# Fitting a nanobody to type II secretion system protein H

An isoleucine sits at the end of a loop, just ahead of a β-strand, in type II secretion system protein H from an unclassified Pseudomonas. This protein is our target, and our binder, a 114-residue nanobody, starts with side chains from CDR1 and CDR2 gathered around that isoleucine.

Target sequence: MNTKTIKGFTLHELLISTAIVSVLAWSMGPLGQVVAKQRLQAAHSELATLISMARWQAMTNTSRVTLCPLQDHGRCQLPWSGTLTTFIDNNGNRTLDPGEEIIASIKLPSHTTLTWRGMNPTHSLHFSGNGMTFVSNGTFTLCHTNIDETRRITLNKQGRLKSESLNSTCPH

Starting binder: QVQLVESGGGLVQVGGSLRLSCVVSGSISDDYVVGWYRQAPGKRREMVADIIDENSKYYAGSVKGRFTISRDNAKKTSYLQMNNVKPEDTGVYYCRLSSLLGYWGQGTQVTVSS

Computed backbone of the complex, before any changes:
Amino acid sequence: MNTKTIKGFTLHELLISTAIVSVLAWSMGPLGQVVAKQRLQAAHSELATLISMARWQAMTNTSRVTLCPLQDHGRCQLPWSGTLTTFIDNNGNRTLDPGEEIIASIKLPSHTTLTWRGMNPTHSLHFSGNGMTFVSNGTFTLCHTNIDETRRITLNKQGRLKSESLNSTCPH
Amino acid sequence: QVQLVESGGGLVQVGGSLRLSCVVSGSISDDYVVGWYRQAPGKRREMVADIIDENSKYYAGSVKGRFTISRDNAKKTSYLQMNNVKPEDTGVYYCRLSSLLGYWGQGTQVTVSS
């Protein structure tokens, strides 16, 4: 193809451009599935990392650390969605008080559902200075509405994580 | 990819005021927690203020009532308004995004003189 002429589109250039757009358009469905799976995998990895970081910080600082969906006035409130935040919780009240340090946060992607099934209280995880979670053992289930894949993170009382993937859809 | 650039530092007299700015560039959600930290000579870096949203602002005890954190999401900019400054406020001020990777700015020097 000779590209030296720049005076508007030729019929050849229009046909080639239309063909390229058409090929791209019909291949969009499989790309959407791959992207959704990658986003779910990334969200799973970020959540596991956030939990591990909370435990590590509790042990390193010999302090209490809380992880939760942090809402207005520093309170942990359901649902487990949006921005998940972990913070130093010096008095262990599961509330971000003035002067308490935020360690890290993650943003859950759109079209994901995160649920927690575990011990009360269910709105937060708590790590003691020895890294144990005596009251925060349970299982996170993370899924994406557009794919048949569910990720689980199980947290035991010692603060250890176990991750797994299942071929299942988000509940409707 | 994500960069933070602080500005507005300088020399200020005791009891005076100074406003620091932190511009966030790159691909970032408006939901990220923004914080200001400082490091005085010979001391560890310490938290000064964090902002999650307009209703969720948190301050170190040493600056509460004197400093105000805010942000403008349209400009991707965080501000630290420093009022009634004291000699103890001297140091390098850093802005931070509290993501898992932890993004820091380069720092801006604040010097409080009598």

Numbering runs sequentially along each chain, not by an antibody scheme, so our isoleucine is target I102. All structures and binding outcomes here are computed predictions, untested by experiment. Each trial alters the parent sequence, meaning the best design so far.

## Trial 1

Binder D50 lies against target I102, while binder S98 pairs its backbone with target S105. After changing D to Y at position 50 and S to I at position 98, does the nanobody bind more or less avidly?

Far more avidly, the prediction says, and we keep both changes. The tyrosine contacts target L96 and I102 and hydrogen-bonds to the I102 backbone. The new isoleucine covers target I102 and A104 while preserving the backbone pairing. Burying more nonpolar surface probably helps, though we cannot divide the credit.

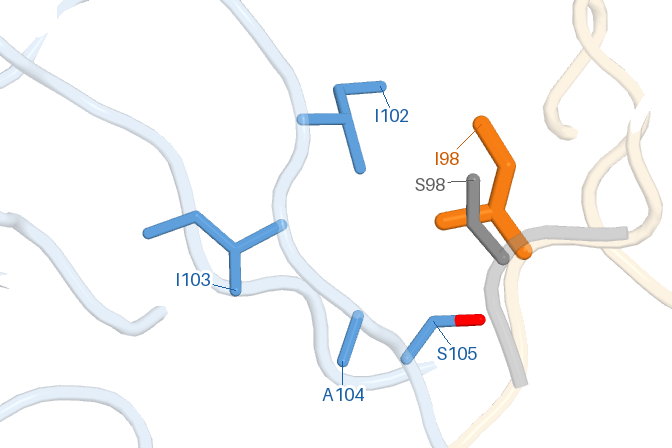
S to I at position 98 beside target I102 to S105, with the old side chain gray, the new one orange and target residues blue. Each close-up shows one of several predicted models, with close polar atoms joined by dashes; the text goes by what most predictions agree on, which may be fewer bonds.

## Trial 2

Binder V33 rests on target S105, and binder S56 on target Q71. Is V to F at position 33, with S to Y at position 56, an upgrade or a downgrade?

A large predicted downgrade, which we discard. No reliable binding arrangement emerges. Either ring might be too bulky for its place, but this pair cannot tell us which.

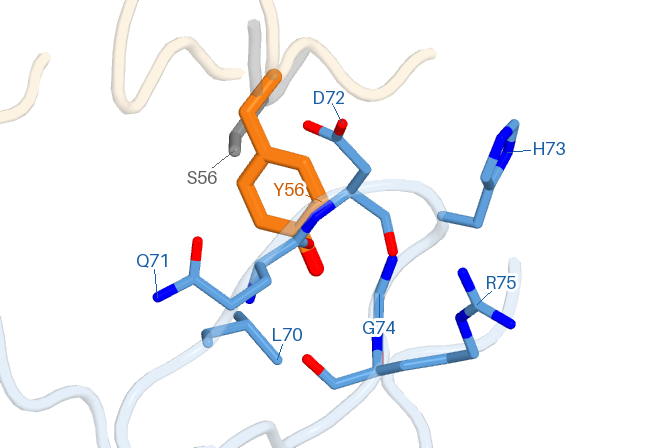
S to Y at position 56, overlaid on the parent's pose, near target L70 to R75.

## Trial 3

Binder Y50 contacts target L96 and I102, while binder S99 grazes target I103 to S105. Where should Y to W at position 50, with S to D at position 99, rank against the parent sequence?

Far below it in predicted binding, without a trustworthy complex to inspect. Tryptophan may overfill the tyrosine's space, or a negative charge may be unwelcome beside the strand.

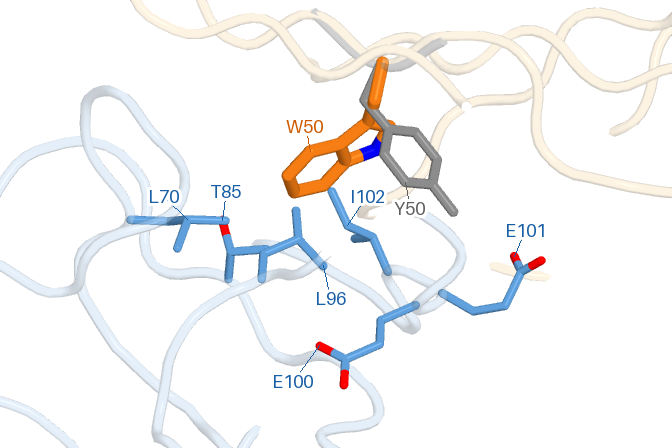
Y to W at position 50, overlaid on the parent's pose, near target L70, L96 and I102.

## Trial 4

Now we change only S to R at position 99, where the serine skims target I103 to S105. How does this variant bind compared with the parent sequence?

It is predicted to bind more tightly, and we carry it forward. The arginine touches the same residues just as lightly, so its own contacts do not explain the gain. Neighboring binder L100, however, acquires a backbone hydrogen bond with target S105, suggesting that CDR3 settles better along the strand.

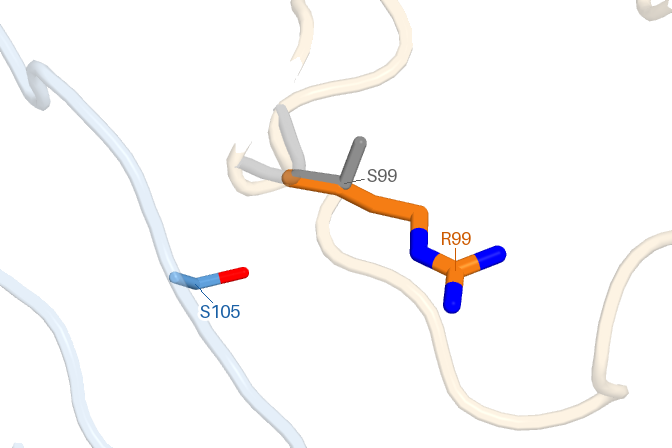
S to R at position 99 beside target S105.

## Trial 5

Binder Y50 meets target L96 and I102, bonding to the latter's backbone, and binder R99 brushes the strand. Do Y to L at position 50 and R to V at position 99 strengthen or weaken binding?

Apparently neither: predicted binding is about the same, and the parent sequence stays. Leucine retains only the contact with target I102, while binder S56 and K57 gain hydrogen bonds to target Q71 and D72, respectively. Gains may offset losses, and neither replaced residue looks indispensable.

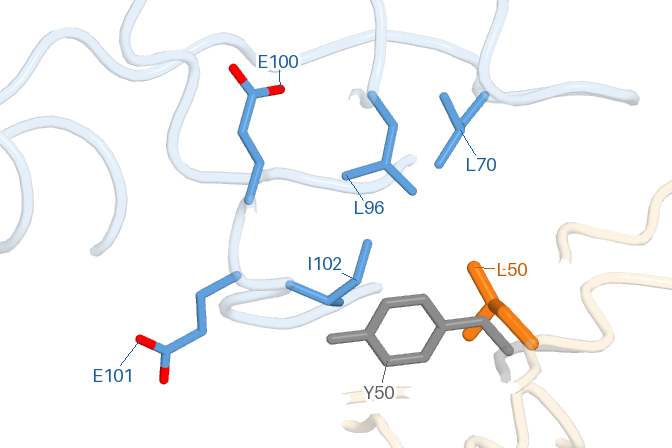
Y to L at position 50 near target L70, L96 and I102.

## Trial 6

Take S to Y at position 56 alone, replacing the serine that rests on target Q71. Is that a step up or down?

A long step down in the prediction, with no dependable placement of the binder. This change is enough to account for trial 2, leaving the effect of binder F33 unknown. The ring probably lacks room beside target Q71 and D72.

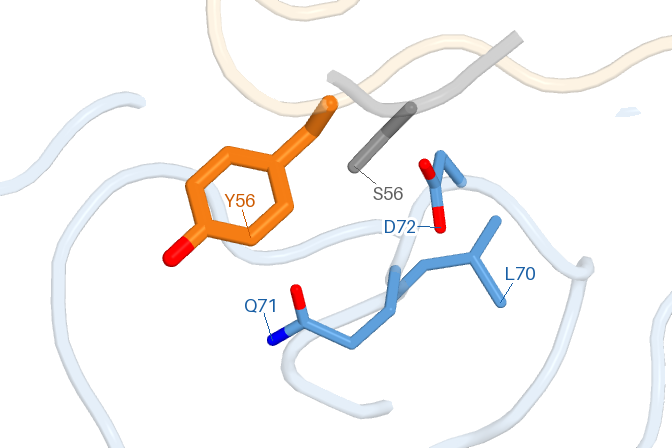
S to Y at position 56 near target L70, Q71 and D72.

## Trial 7

Binder I98 covers target I102 and A104. How should I to K at position 98 rank against the parent sequence?

Far below it, as computed. Lysine forms a salt bridge with target E101 and a hydrogen bond to the target I102 backbone. Yet binder R96 loses its own bridge to E101, and binder L100 loses its backbone bond to target S105. New polar contacts probably cannot repay the cost of putting a charge over a nonpolar patch.

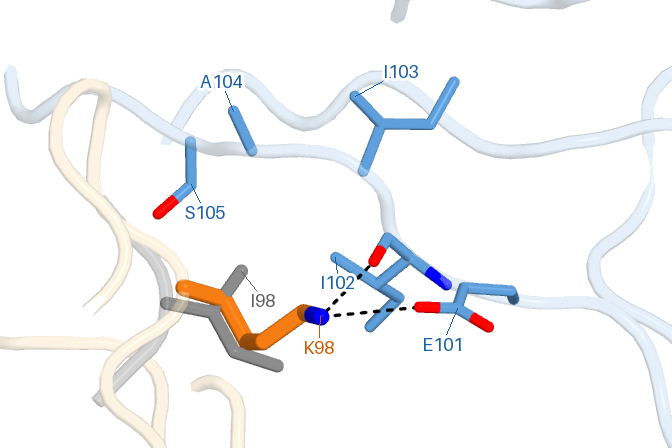
I to K at position 98 beside target E101 to S105.

## Trial 8

Neither binder D53 in CDR2 nor binder G102 in CDR3 has a lasting contact with the target. How does binding compare after D to E at position 53 and G to S at position 102?

It is predicted to be tighter, and both changes join the parent sequence. Glutamate lies against target T83 and hydrogen-bonds to its side chain and backbone, while serine just brushes target I103. The glutamate's longer reach is a plausible cause, although it is never tested alone.

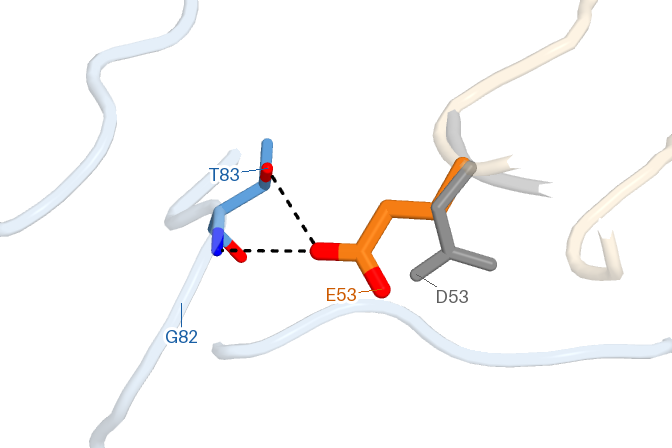
D to E at position 53 beside target G82 and T83.

## Trial 9

Binder L100 nestles among target helix residues E46, T49, L50 and M53 and strand residue I106. After L to H at position 100, is binding more or less avid?

Much less avid, by prediction. Histidine keeps only target E46 and I106, and the backbone bond to target S105 disappears. A flat, polar ring seems a poor match for this largely hydrophobic pocket.

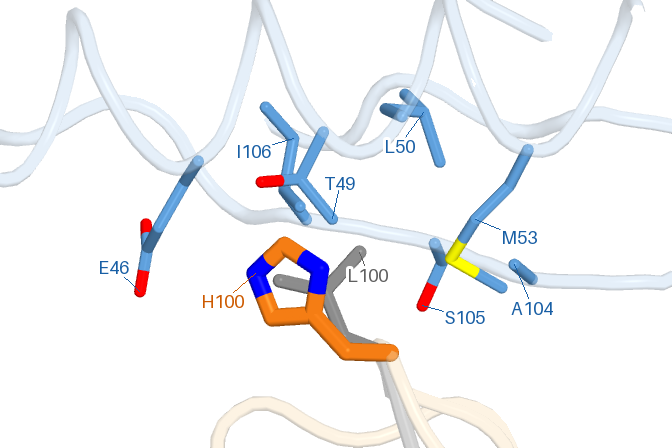
L to H at position 100 among target E46, T49, L50, M53 and I106.

## Trial 10

Binder Y50 sits against target L96 and I102, and binder L100 occupies that pocket. Is Y to M at position 50, with L to H at position 100, an upgrade or a downgrade?

A steep computed downgrade, with no convincing pose. Histidine alone already does great harm, so we learn little about methionine except that it offers no rescue.

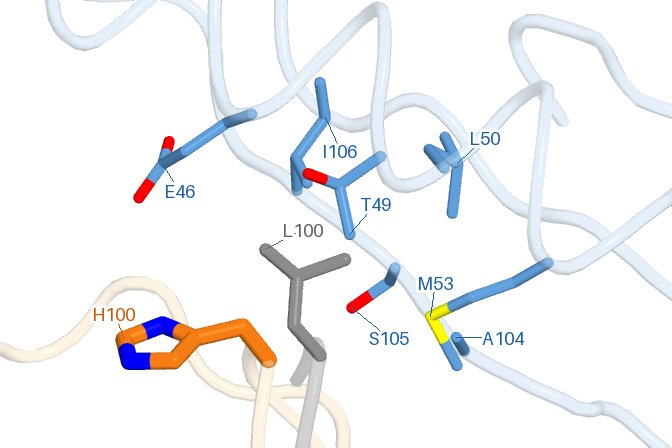
L to H at position 100, overlaid on the parent's pose, among target E46, T49, L50, M53 and I106.

## Trial 11

Binder S56 now hydrogen-bonds to target D72, and binder I98 still covers target I102 and A104. Where would you rank S to D at position 56 with I to H at position 98?

The prediction puts it far below the parent sequence. Aspartate brings a negative charge close to target D72. Histidine bonds to the target I102 backbone but gives up A104, and binder R99 and L100 lose their backbone pairing with target S105. Repulsion and poorer nonpolar contact could both contribute.

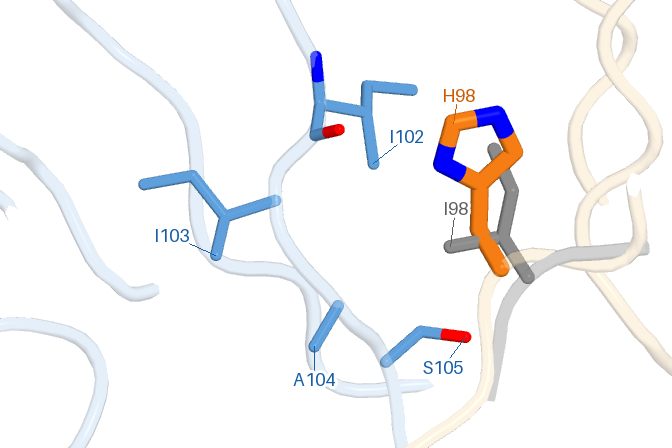
I to H at position 98 beside target I102 to S105.

## Trial 12

Binder D31 touches target K107. Binder Y58 contacts target H73, L96 and D97, hydrogen-bonding to the L96 and D97 backbones. How does binding compare after D to W at position 31 and Y to F at position 58?

It is expected to be much the same, so the parent sequence stands. Tryptophan finds no stable partner, while phenylalanine rests on target G74 and L96 without those hydrogen bonds. The ring may matter more here than its hydroxyl.

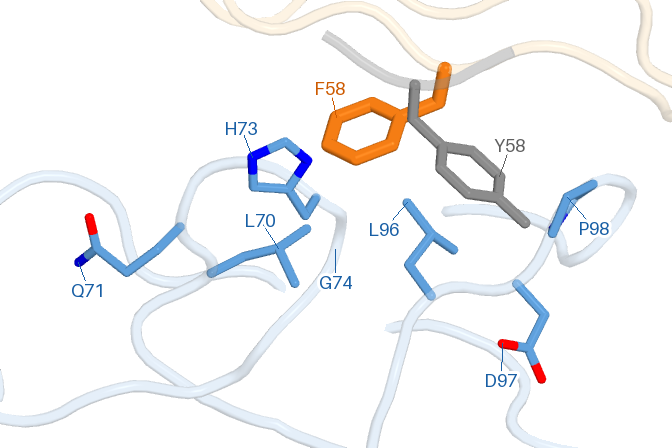
Y to F at position 58 near target H73, G74, L96 and D97.

## Trial 13

Binder N55 grazes target D72, and binder R96 hydrogen-bonds to the backbone of target I102 and I103. After N to R at position 55 and R to N at position 96, is binding more or less avid?

Neither, as modelled, and we keep the parent sequence. The new arginine only skims target Q71 and D72, and the shorter asparagine loses steady contact altogether. The contacts do not explain why this costs so little.

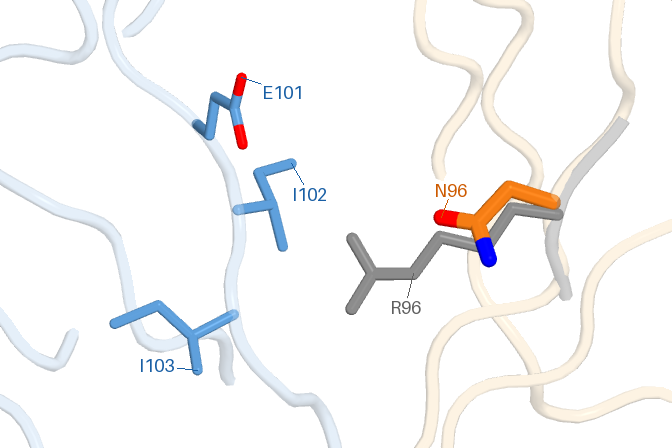
R to N at position 96 near target E101, I102 and I103.

## Trial 14

Binder D31 leans on target K107, and binder L100 fills the pocket between helix and strand. Is D to G at position 31, with L to I at position 100, an upgrade or a downgrade?

A sideways move in predicted binding, so neither is adopted. Glycine makes only glancing contact. Isoleucine loses target E46 but keeps T49, L50, M53, I106 and the backbone bond to S105. Set beside histidine, this suggests that the pocket cares more about aliphatic character than exact branching.

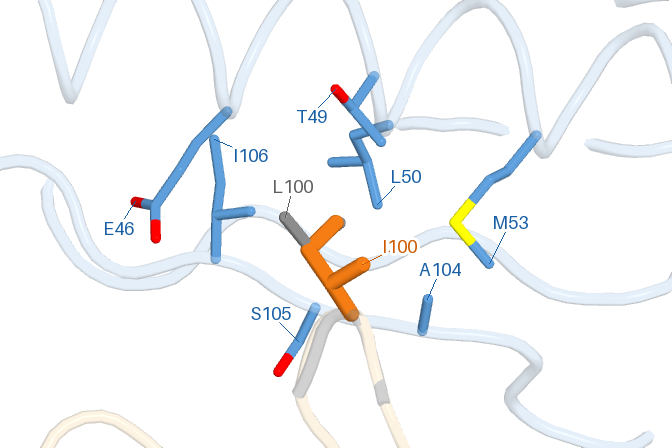
L to I at position 100 among target E46, T49, L50, M53 and I106.

## Trial 15

Binder N55 lightly touches target D72, while binder I98 lies over target I102 and A104. How should N to Q at position 55, with I to D at position 98, rank against the parent sequence?

Far below it in predicted binding, and the binder cannot be placed with confidence. Given the lysine result, charge at position 98 is the likelier cause, though glutamine is not cleared.

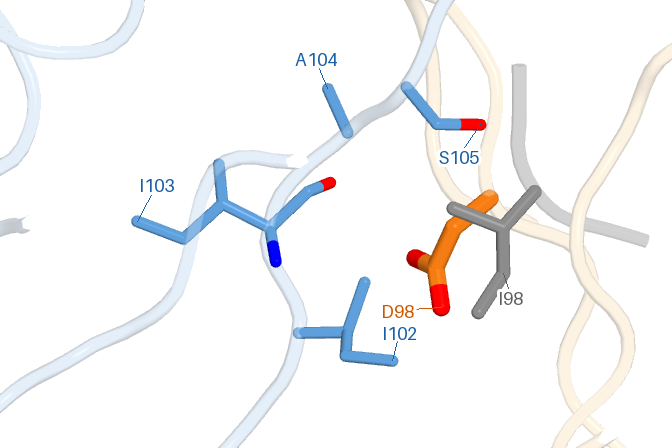
I to D at position 98 beside target I102 to S105.

## What does this target want?

The best design comes from trial 8. It carries Y50, E53, I98, R99 and S102, has a confidently modelled interface, and is predicted to bind far better than the start.

Final binder: QVQLVESGGGLVQVGGSLRLSCVVSGSISDDYVVGWYRQAPGKRREMVAYIIEENSKYYAGSVKGRFTISRDNAKKTSYLQMNNVKPEDTGVYYCRLIRLLSYWGQGTQVTVSS

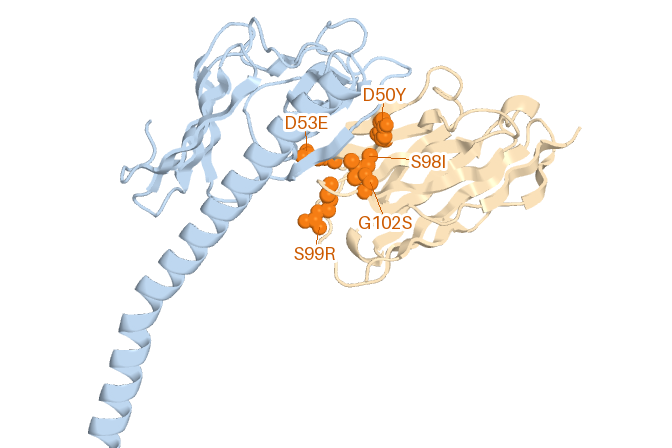
The whole final complex, with the target pale blue, the binder pale orange and side chains that differ from the start as orange spheres.

The predictions favor a CDR3 whose backbone pairs with target S105, flanked by aliphatic side chains: isoleucine at binder position 98 over target I102 and A104, and leucine or isoleucine at 100 against the helix. Between them, arginine is preferred to serine at 99.

In CDR2, they favor tyrosine or perhaps leucine at 50, a small serine at 56, and probably glutamate at 53 reaching target T83. Either tyrosine or phenylalanine appears to serve at 58. Binder positions 31, 55 and 96 look more forgiving, on the evidence of paired changes.

They argue against lysine at binder position 98, histidine at 100 and tyrosine at 56, and less directly against histidine or aspartate at 98 and an acid beside target D72. Extra polar contacts seem a poor trade for the nonpolar fit along the strand.